Target, the ribonuclease P protein component from Spirochaetaceae: MRKNLTKAEILRSKPEISIVFSSKVVYRTQGLHLRIVENDLGWSRVLFTTPRMFRGAVARNRARRHVREVYRLIKGQLRGHYDMAFVLYPGLYEFSDRFLQVETLLRRAEAIPQS

Starting binder, an 87-residue minibinder: MSLSEKIEKKLLRKKDEIEKAFEEKGLDPEKIFEGAKYAYIAWYLAERGEWEELDEIMEKAEKRTENMSDDELDKVMKIVKKLIEED

Predicted structure:
């Protein structure tokens, strides 16, 4: 299964990011939020971000790396093509905590199989 | 009283001190204080895992800080954190 994120799989365009953040449905768990909408591209795109008021911490950079790696491991299970924004919150979260966070949110969004 | 209300009152008690520190760093306190207040409250709630209260204010915090550059927001947060910790 291909696990690398290509440039095309990164949600970078400001108008397209704005569309994702305009969604009124936010999936929340402790330490991570998800906004997700279907797209017509034929592949999924993802953004990993942290609210600006939490910037400047080394822990923020490690958290982003962990969530990105978890996503790379899970993306093969996606049931459709989505534009996704994962919003990371600070906390004492290990890689396994981040795995559960991502998995829980994608299951609640019905974007991956329930088990 | 909610945790966000308690922290807001603490920030308001220190408003003059915070605004003076903003001026010393070349920031316009009348434009910055509301954003700084909500940004600090959001950070404080997130650090304590108060997700429900955080959800209630996140939209306002993002809106009130949208006119700040990333560098300005970083400066603002450092100033407020330092002054509140001196309690």
């Amino acid at each position: 299964m291909r696990k690398n994120l290509t440039k095309a799989e990164i949600l970078r365009s400001k108008p397209e990011i704005s569309i994702v953040f305009s969604s009124k449905v936010v999936y929340r768990t402790q330490g991570l939020h998800l906004r997700i909408v279907e797209n017509d591209l034929g592949w999924s795109r993802v953004l990993f971000t942290t609210p600006r008021m939490f910037r400047g911490a080394v822990a923020r950079n490690r958290a982003r790396r962990h969530v990105r790696e978890v996503y790379r491991l899970i993306k093969g299970q996606l049931r459709g093509h989505y534009d996704m924004a994962f919003v990371l919150y600070p906390g004492l979260y290990e890689f396994s905590d981040r795995f559960l966070q991502v998995e829980t949110l994608l299951r609640r969004a019905e974007a991956i199989p329930q088990s | 009283m909610s945790l966000s209300e308690k922290i807001e009152k603490k920030l308001l008690r220190k408003k003059d001190e915070i605004e003076k520190a903003f001026e010393e760093k070349g920031l316009d306190p009348e434009k910055i204080f509301e954003g700084a207040k909500y940004a600090y409250i959001a950070w404080y709630l997130a650090e304590r895992g108060e997700w429900e209260e955080l959800d209630e204010i996140m939209e306002k915090a993002e809106k009130r800080t949208e006119n700040m550059s990333d560098d300005e927001l970083d400066k603002v947060m450092k100033i407020v954190k330092k002054l509140i910790e001196e309690d």

The target site comprised a strand-and-loop patch (R28, T29, Q30, G31, L32, H33), two further loops (P51, R52, M53, F54 and Y89, P90, G91) and the helical residues R55, G56, A57 and R60. Nothing was tested at the bench; all structures and binding effects were computed. The starting binder, which had no reliable placement on the target, served as the first baseline.

## Step 1

The binder received A39V, A42Y and A46E in helix 2 and W51L in helix 3, none at a position with known contacts. Predicted affinity was lower than the baseline's. The variant also lacked a reliable pose, so contacts could not explain the drop.

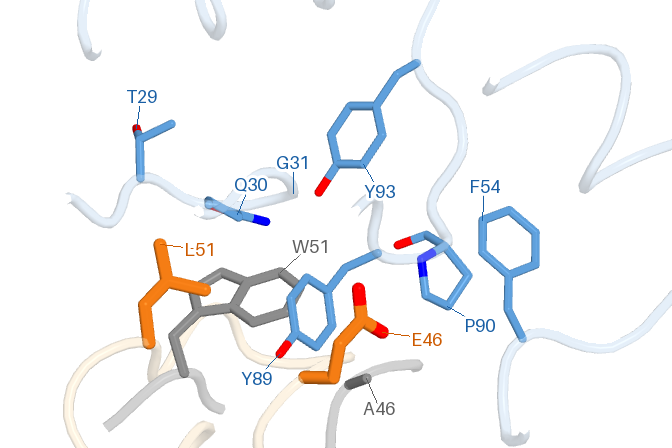
W51L and A46E with target T29, Q30, G31, F54, Y89 and P90; close-ups show old side chains gray, new ones orange and target residues blue. In every panel, a dashed line is a polar contact in that particular model; the text counts only contacts that most of the models share.

## Step 2

A42V alone put a branched side chain in place of a helix 2 alanine with no assigned partner. This variant was predicted to bind about as well as the baseline. Its placement remained uncertain, and it was not kept.

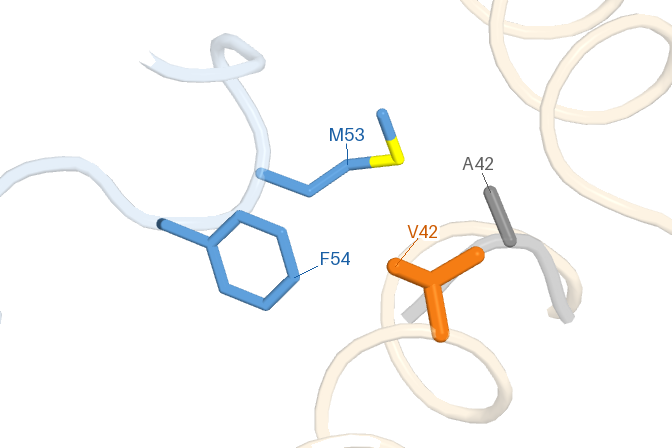
A42V with target M53 and F54.

## Step 3

M68E introduced an acid in the binder loop after helix 3, where methionine had no established contact. The model showed essentially no change in affinity. No interface was resolved, and M68 stayed.

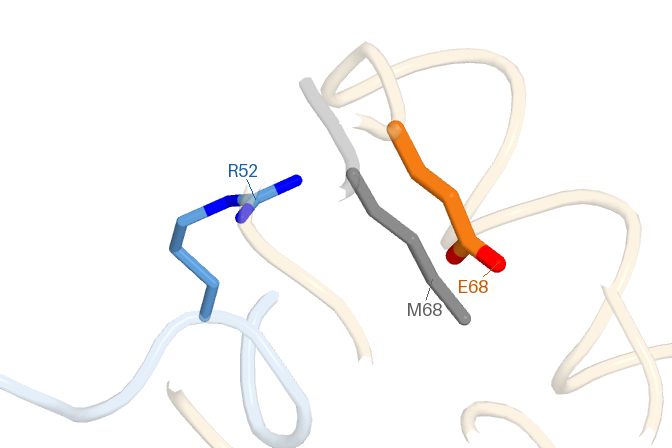
M68E with target R52.

## Step 4

D55M removed a charge from binder helix 3 while A61D added one; neither original residue had a known partner. The variant lost predicted affinity. With no trustworthy pose, the cause stayed open, and the pair was dropped.

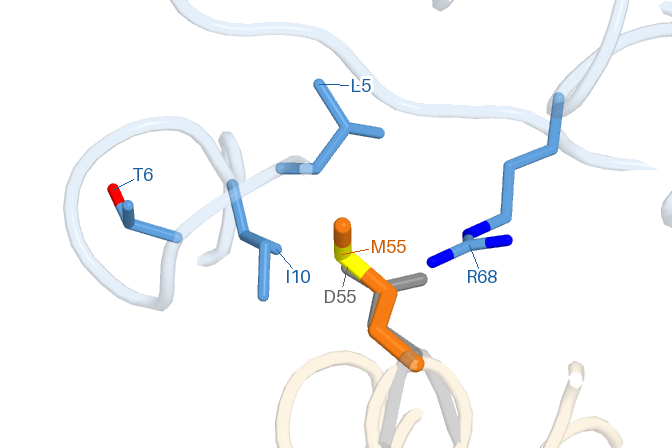
D55M with target L5, T6, I10 and R68, the old binder overlaid on the new pose.

## Step 5

L73D swapped a helix 4 leucine, without defined contacts, for aspartate. Predicted affinity was effectively unaltered. Binder D73 lay against target G56 and A57 and hydrogen-bonded to the A57 backbone. A carboxylate can accept such a bond, but these contacts brought no clear advantage, and L73 was retained.

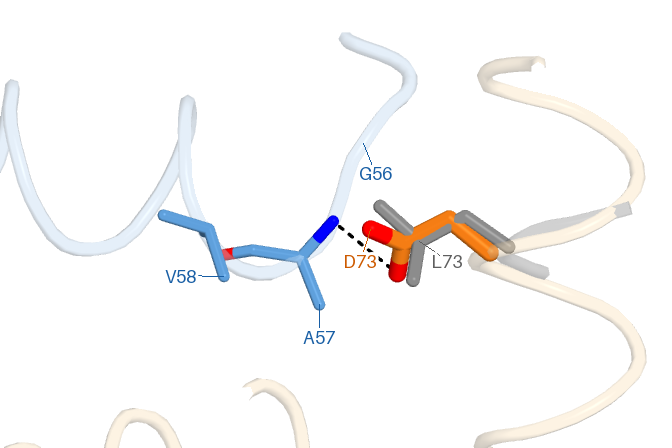
L73D with target G56, A57 and V58, the old binder overlaid on the new pose.

## Step 6

W43Y in helix 2, L54M in helix 3, M68F in the loop and M77E in helix 4 replaced hydrophobic binder residues with no known partners. Applied to the baseline, they disfavored predicted binding. The complex remained undefined, and no single substitution could be blamed.

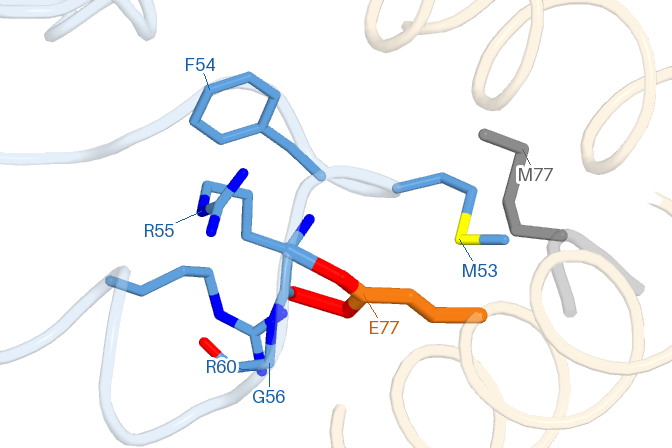
M77E with target M53, F54, R55, G56 and R60.

## Step 7

L54R and D55T in helix 3, E66R in the loop and L73A in helix 4 altered binder positions still lacking assigned contacts. Computed affinity came out lower. No dependable pose emerged, though the added positive charge may have been a poor match for an arginine-rich target.

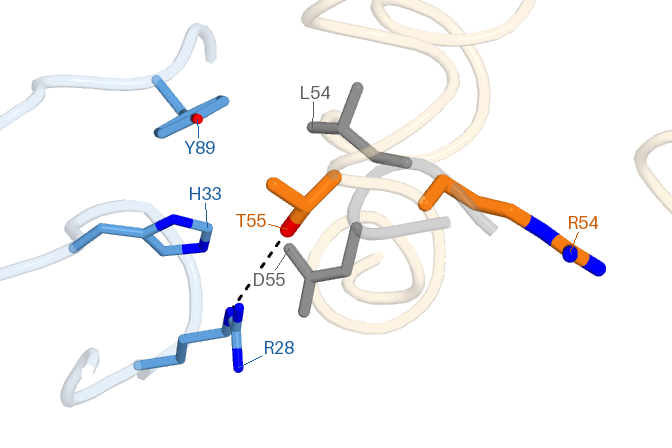
L54R and D55T with target R28, H33 and Y89.

## Step 8

D70E lengthened an acidic side chain in binder helix 4, where no contact had been established. The variant was expected to bind much like the baseline. Its pose was still uncertain, and D70 stayed.

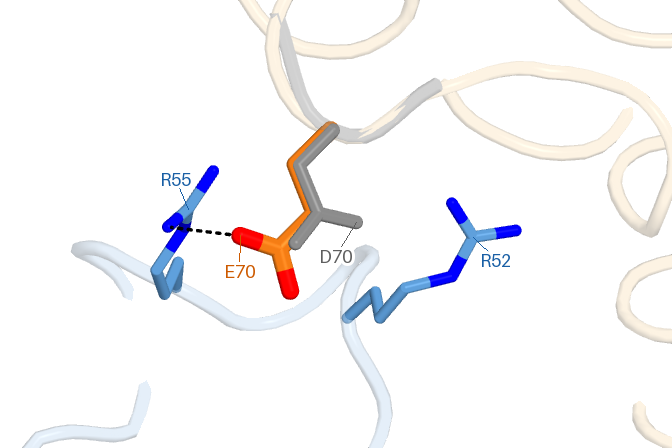
D70E with target R52 and R55, the old binder overlaid on the new pose.

## Step 9

A42G in helix 2 and L54D in helix 3 replaced nonpolar binder residues without known partners. Against the baseline, the pair showed a predicted loss of affinity. No contacts accounted for it, although glycine and aspartate both tend to destabilize helices.

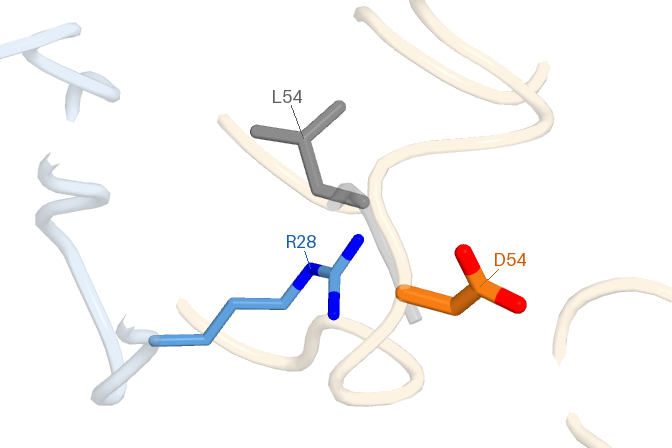
L54D with target R28, the old binder overlaid on the new pose.

## Step 10

M58Y, A61Y and T65W in helix 3 and D74W in helix 4 put aromatic rings at binder positions with no defined contacts. The variant gave up affinity in the model. The extra bulk produced no reliable interface and was discarded.

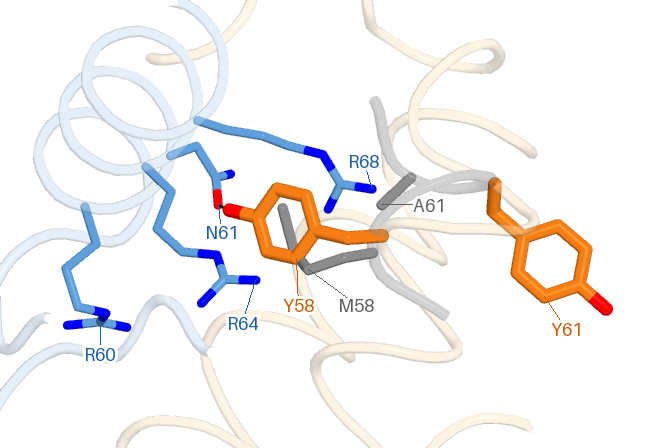
M58Y and A61Y with target R60, N61, R64 and R68, the old binder overlaid on the new pose.

## Step 11

A61G in helix 3 was paired with M68R in the loop; neither old binder residue had an assigned partner. Predicted affinity was compromised. A more flexible helix or added positive charge might have contributed, but there was no credible pose to check.

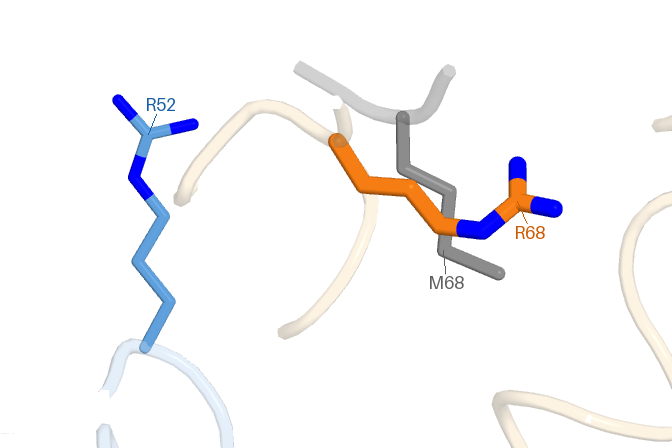
M68R with target R52.

## Step 12

The binder took A42L in helix 2, M58N in helix 3, and D70L and L73I in helix 4, all at positions without known contacts. The set disfavored binding in the calculation. The placement stayed unresolved, leaving the loss unexplained.

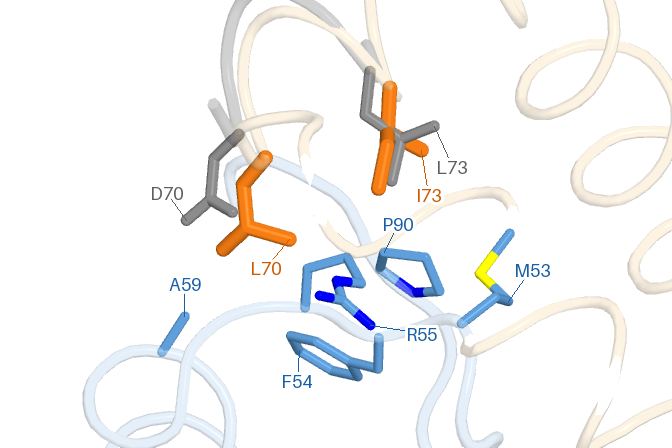
D70L and L73I with target M53, F54, R55, A59 and P90, the old binder overlaid on the new pose.

## Step 13

M68D placed a short acid at the binder's loop methionine, still without a known partner. Predicted affinity was lower, and the starting binder remained the baseline. Glutamate had been neutral here, so charge alone seemed an unlikely cause; no contacts were available to explain the difference.

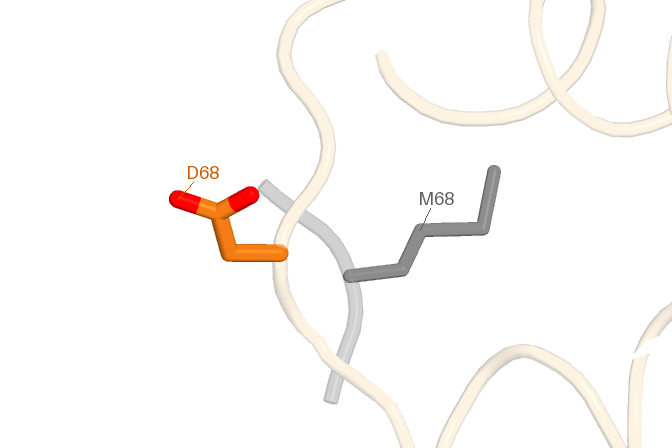
M68D, the old binder overlaid on the new pose, with no target residue close enough to draw.

## Step 14

W51F shrank an aromatic residue in binder helix 3, and K81M removed a charge from helix 4. Neither old residue had established contacts. This variant was predicted to bind far better and became the baseline.

A defined pose appeared, with binder F51 against target Q30, while binder M81 made no lasting contact. The smaller ring may have let the helix settle against the target's loop. The methionine could have helped indirectly, however, and the two substitutions were never separated.

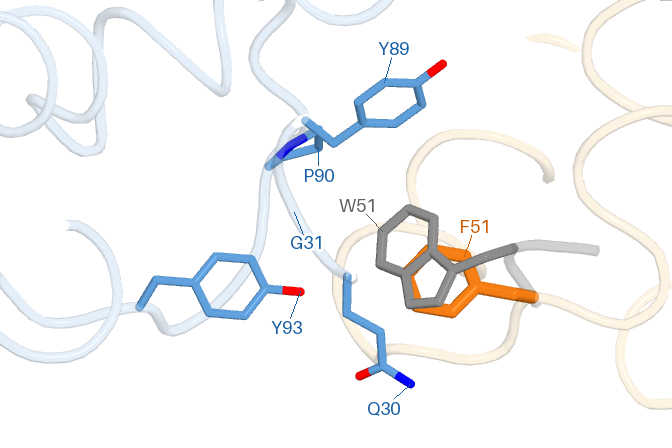
W51F with target Q30, G31, Y89, P90 and Y93.

## Step 15

F51I and L54F exchanged aromatic and aliphatic character at two helix 3 positions. Binder F51 had rested on target Q30, and binder L54 on target Y89. The variant showed a large predicted loss of affinity and was dropped.

Binder I51 still met target Q30, and the binder's new F54 touched target F54 and Y89. Target M53 gained binder A39 as a partner but lost binder E62. These changes did not clearly explain so large a drop. Isoleucine may have fitted less well than a flat ring, or the added phenylalanine may have crowded the interface.

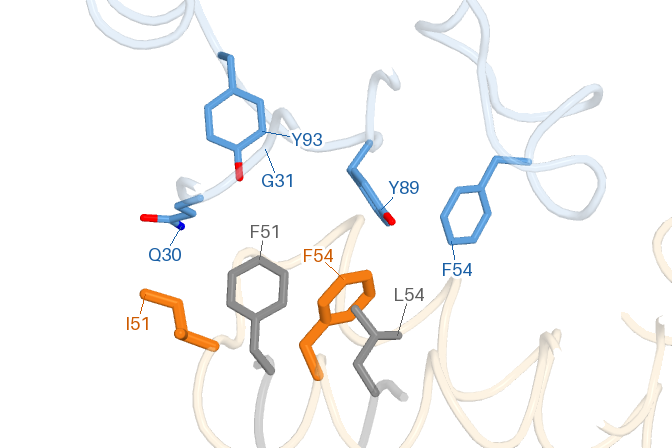
L54F and F51I with target Q30, G31, F54, Y89 and Y93.

## Step 16

E66D and S69V altered the binder loop, and D70A and L73T altered helix 4. Binder E66 and S69 had only grazed target R52. Binder D70 had formed salt bridges with target R52 and R55, and binder L73 had leaned on target R52 and M53. The variant lost a great deal of predicted affinity and was set aside.

No reliable pose survived. Removing the acid that paired with the arginines was a plausible cause, as was trading leucine's nonpolar surface for threonine, but neither was isolated.

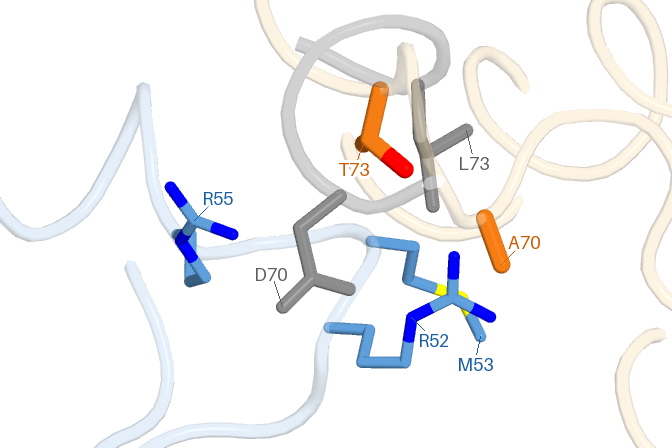
L73T and D70A with target R52, M53 and R55, the variant overlaid on the earlier pose.

## Step 17

M58D in helix 3 accompanied E66D in the loop. Binder M58 had nestled among target P51, M53, F54 and Y89, whereas binder E66 had just brushed target R52. Predicted affinity was severely compromised, and the baseline stood.

The pose again became uncertain. A short carboxylate would fill that hydrophobic patch poorly and be costly to bury, making M58D the likelier cause. Still, E66D was present in both this variant and the previous one and could not be cleared.

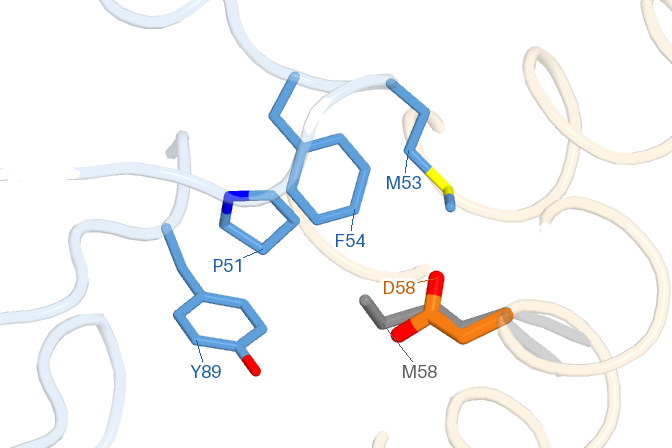
M58D with target P51, M53, F54 and Y89, the variant overlaid on the earlier pose.

## Step 18

W43Y alone changed the helix 2 tryptophan that had packed against target F54 and P90. Applied to the baseline, it favored predicted binding and was carried forward.

Binder Y43 lay against target F54 and A57 and hydrogen-bonded to target R60. Tyrosine probably suited this spot by keeping aromatic packing while offering a hydroxyl at its polar edge. The same substitution had been in the losing set of step 6, with different companions and no defined pose.

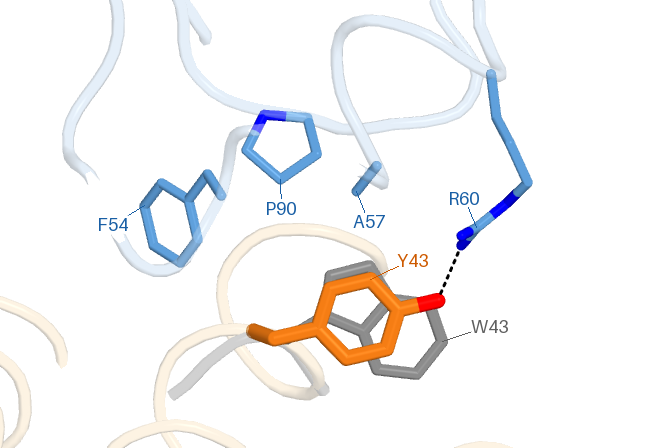
W43Y with target F54, A57, R60 and P90.

## Step 19

A39V, A46E, E47Q and R48Q all fell in binder helix 2. A39 had barely reached target M53, A46 had rested on target F54 and P90, and E47 had hydrogen-bonded to the target G91 backbone. Binder R48 had no consistent partner. Predicted affinity was higher, and all four were kept.

The pose shifted. Binder V39 packed against target M53. Binder E46 lay against target Q30 and Y89 and hydrogen-bonded to target H33 and the G31 backbone. Binder Q47 made a backbone hydrogen bond with target Q30, which binder Q48 touched lightly.

Elsewhere, binder F51 gained target R28 and T29, and binder Y43 moved from target A57 to P90. Binder A42 left target F54, and binder L54 left target Y89. Fuller packing and new polar contacts probably outweighed these losses, though no substitution could be credited alone. A39V and A46E had also been in the losing set of step 1, so their effect may depend on context.

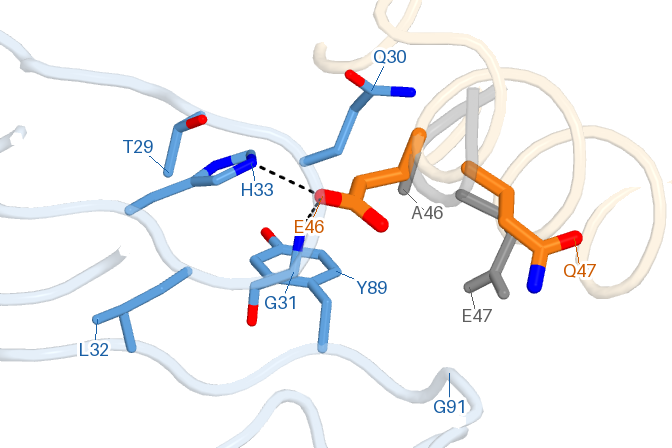
A46E and E47Q with target T29, Q30, G31, L32, H33, Y89 and G91, the old binder overlaid on the new pose.

## What the predictions favor

The best design carried A39V, W43Y, A46E, E47Q, R48Q, W51F and K81M. It had a confidently modelled interface and was predicted to bind far better than the start.

Final binder: MSLSEKIEKKLLRKKDEIEKAFEEKGLDPEKIFEGAKYVYIAYYLEQQGEFEELDEIMEKAEKRTENMSDDELDKVMKIVMKLIEED

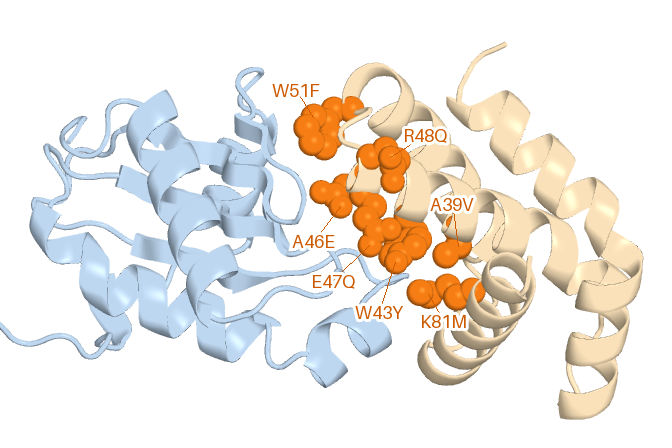
The final complex, target pale blue and binder pale orange, with side chains that differ from the start as orange spheres.

The predictions favored a nonpolar center. Binder M58 covered target P51, M53 and F54, while binder V39, A61 and E62 also packed around target M53. Binder Y43 lay on target F54 and P90. Tyrosine there was the only improvement isolated, although its hydrogen bond to target R60 was not among the final contacts.

At the strand-and-loop patch, the favored arrangement was a compact aromatic, binder F51, against target R28, T29, Q30 and H33, with binder E46 and Q47 supplying hydrogen bonds.

Acids suited the surrounding arginines: binder D55 paired with target R28, binder D70 with target R52 and R55, and binder D74 with target R60. Binder T65 and M68 added backbone hydrogen bonds with target R52. Binder K78 remained close to target R60, a like-charge pairing that was never probed.

The predictions argued against a charge at binder position 58, against stripping the side chains of binder D70 and L73, and against combining F51I with L54F, with the caution that each warning came from substitutions made in groups.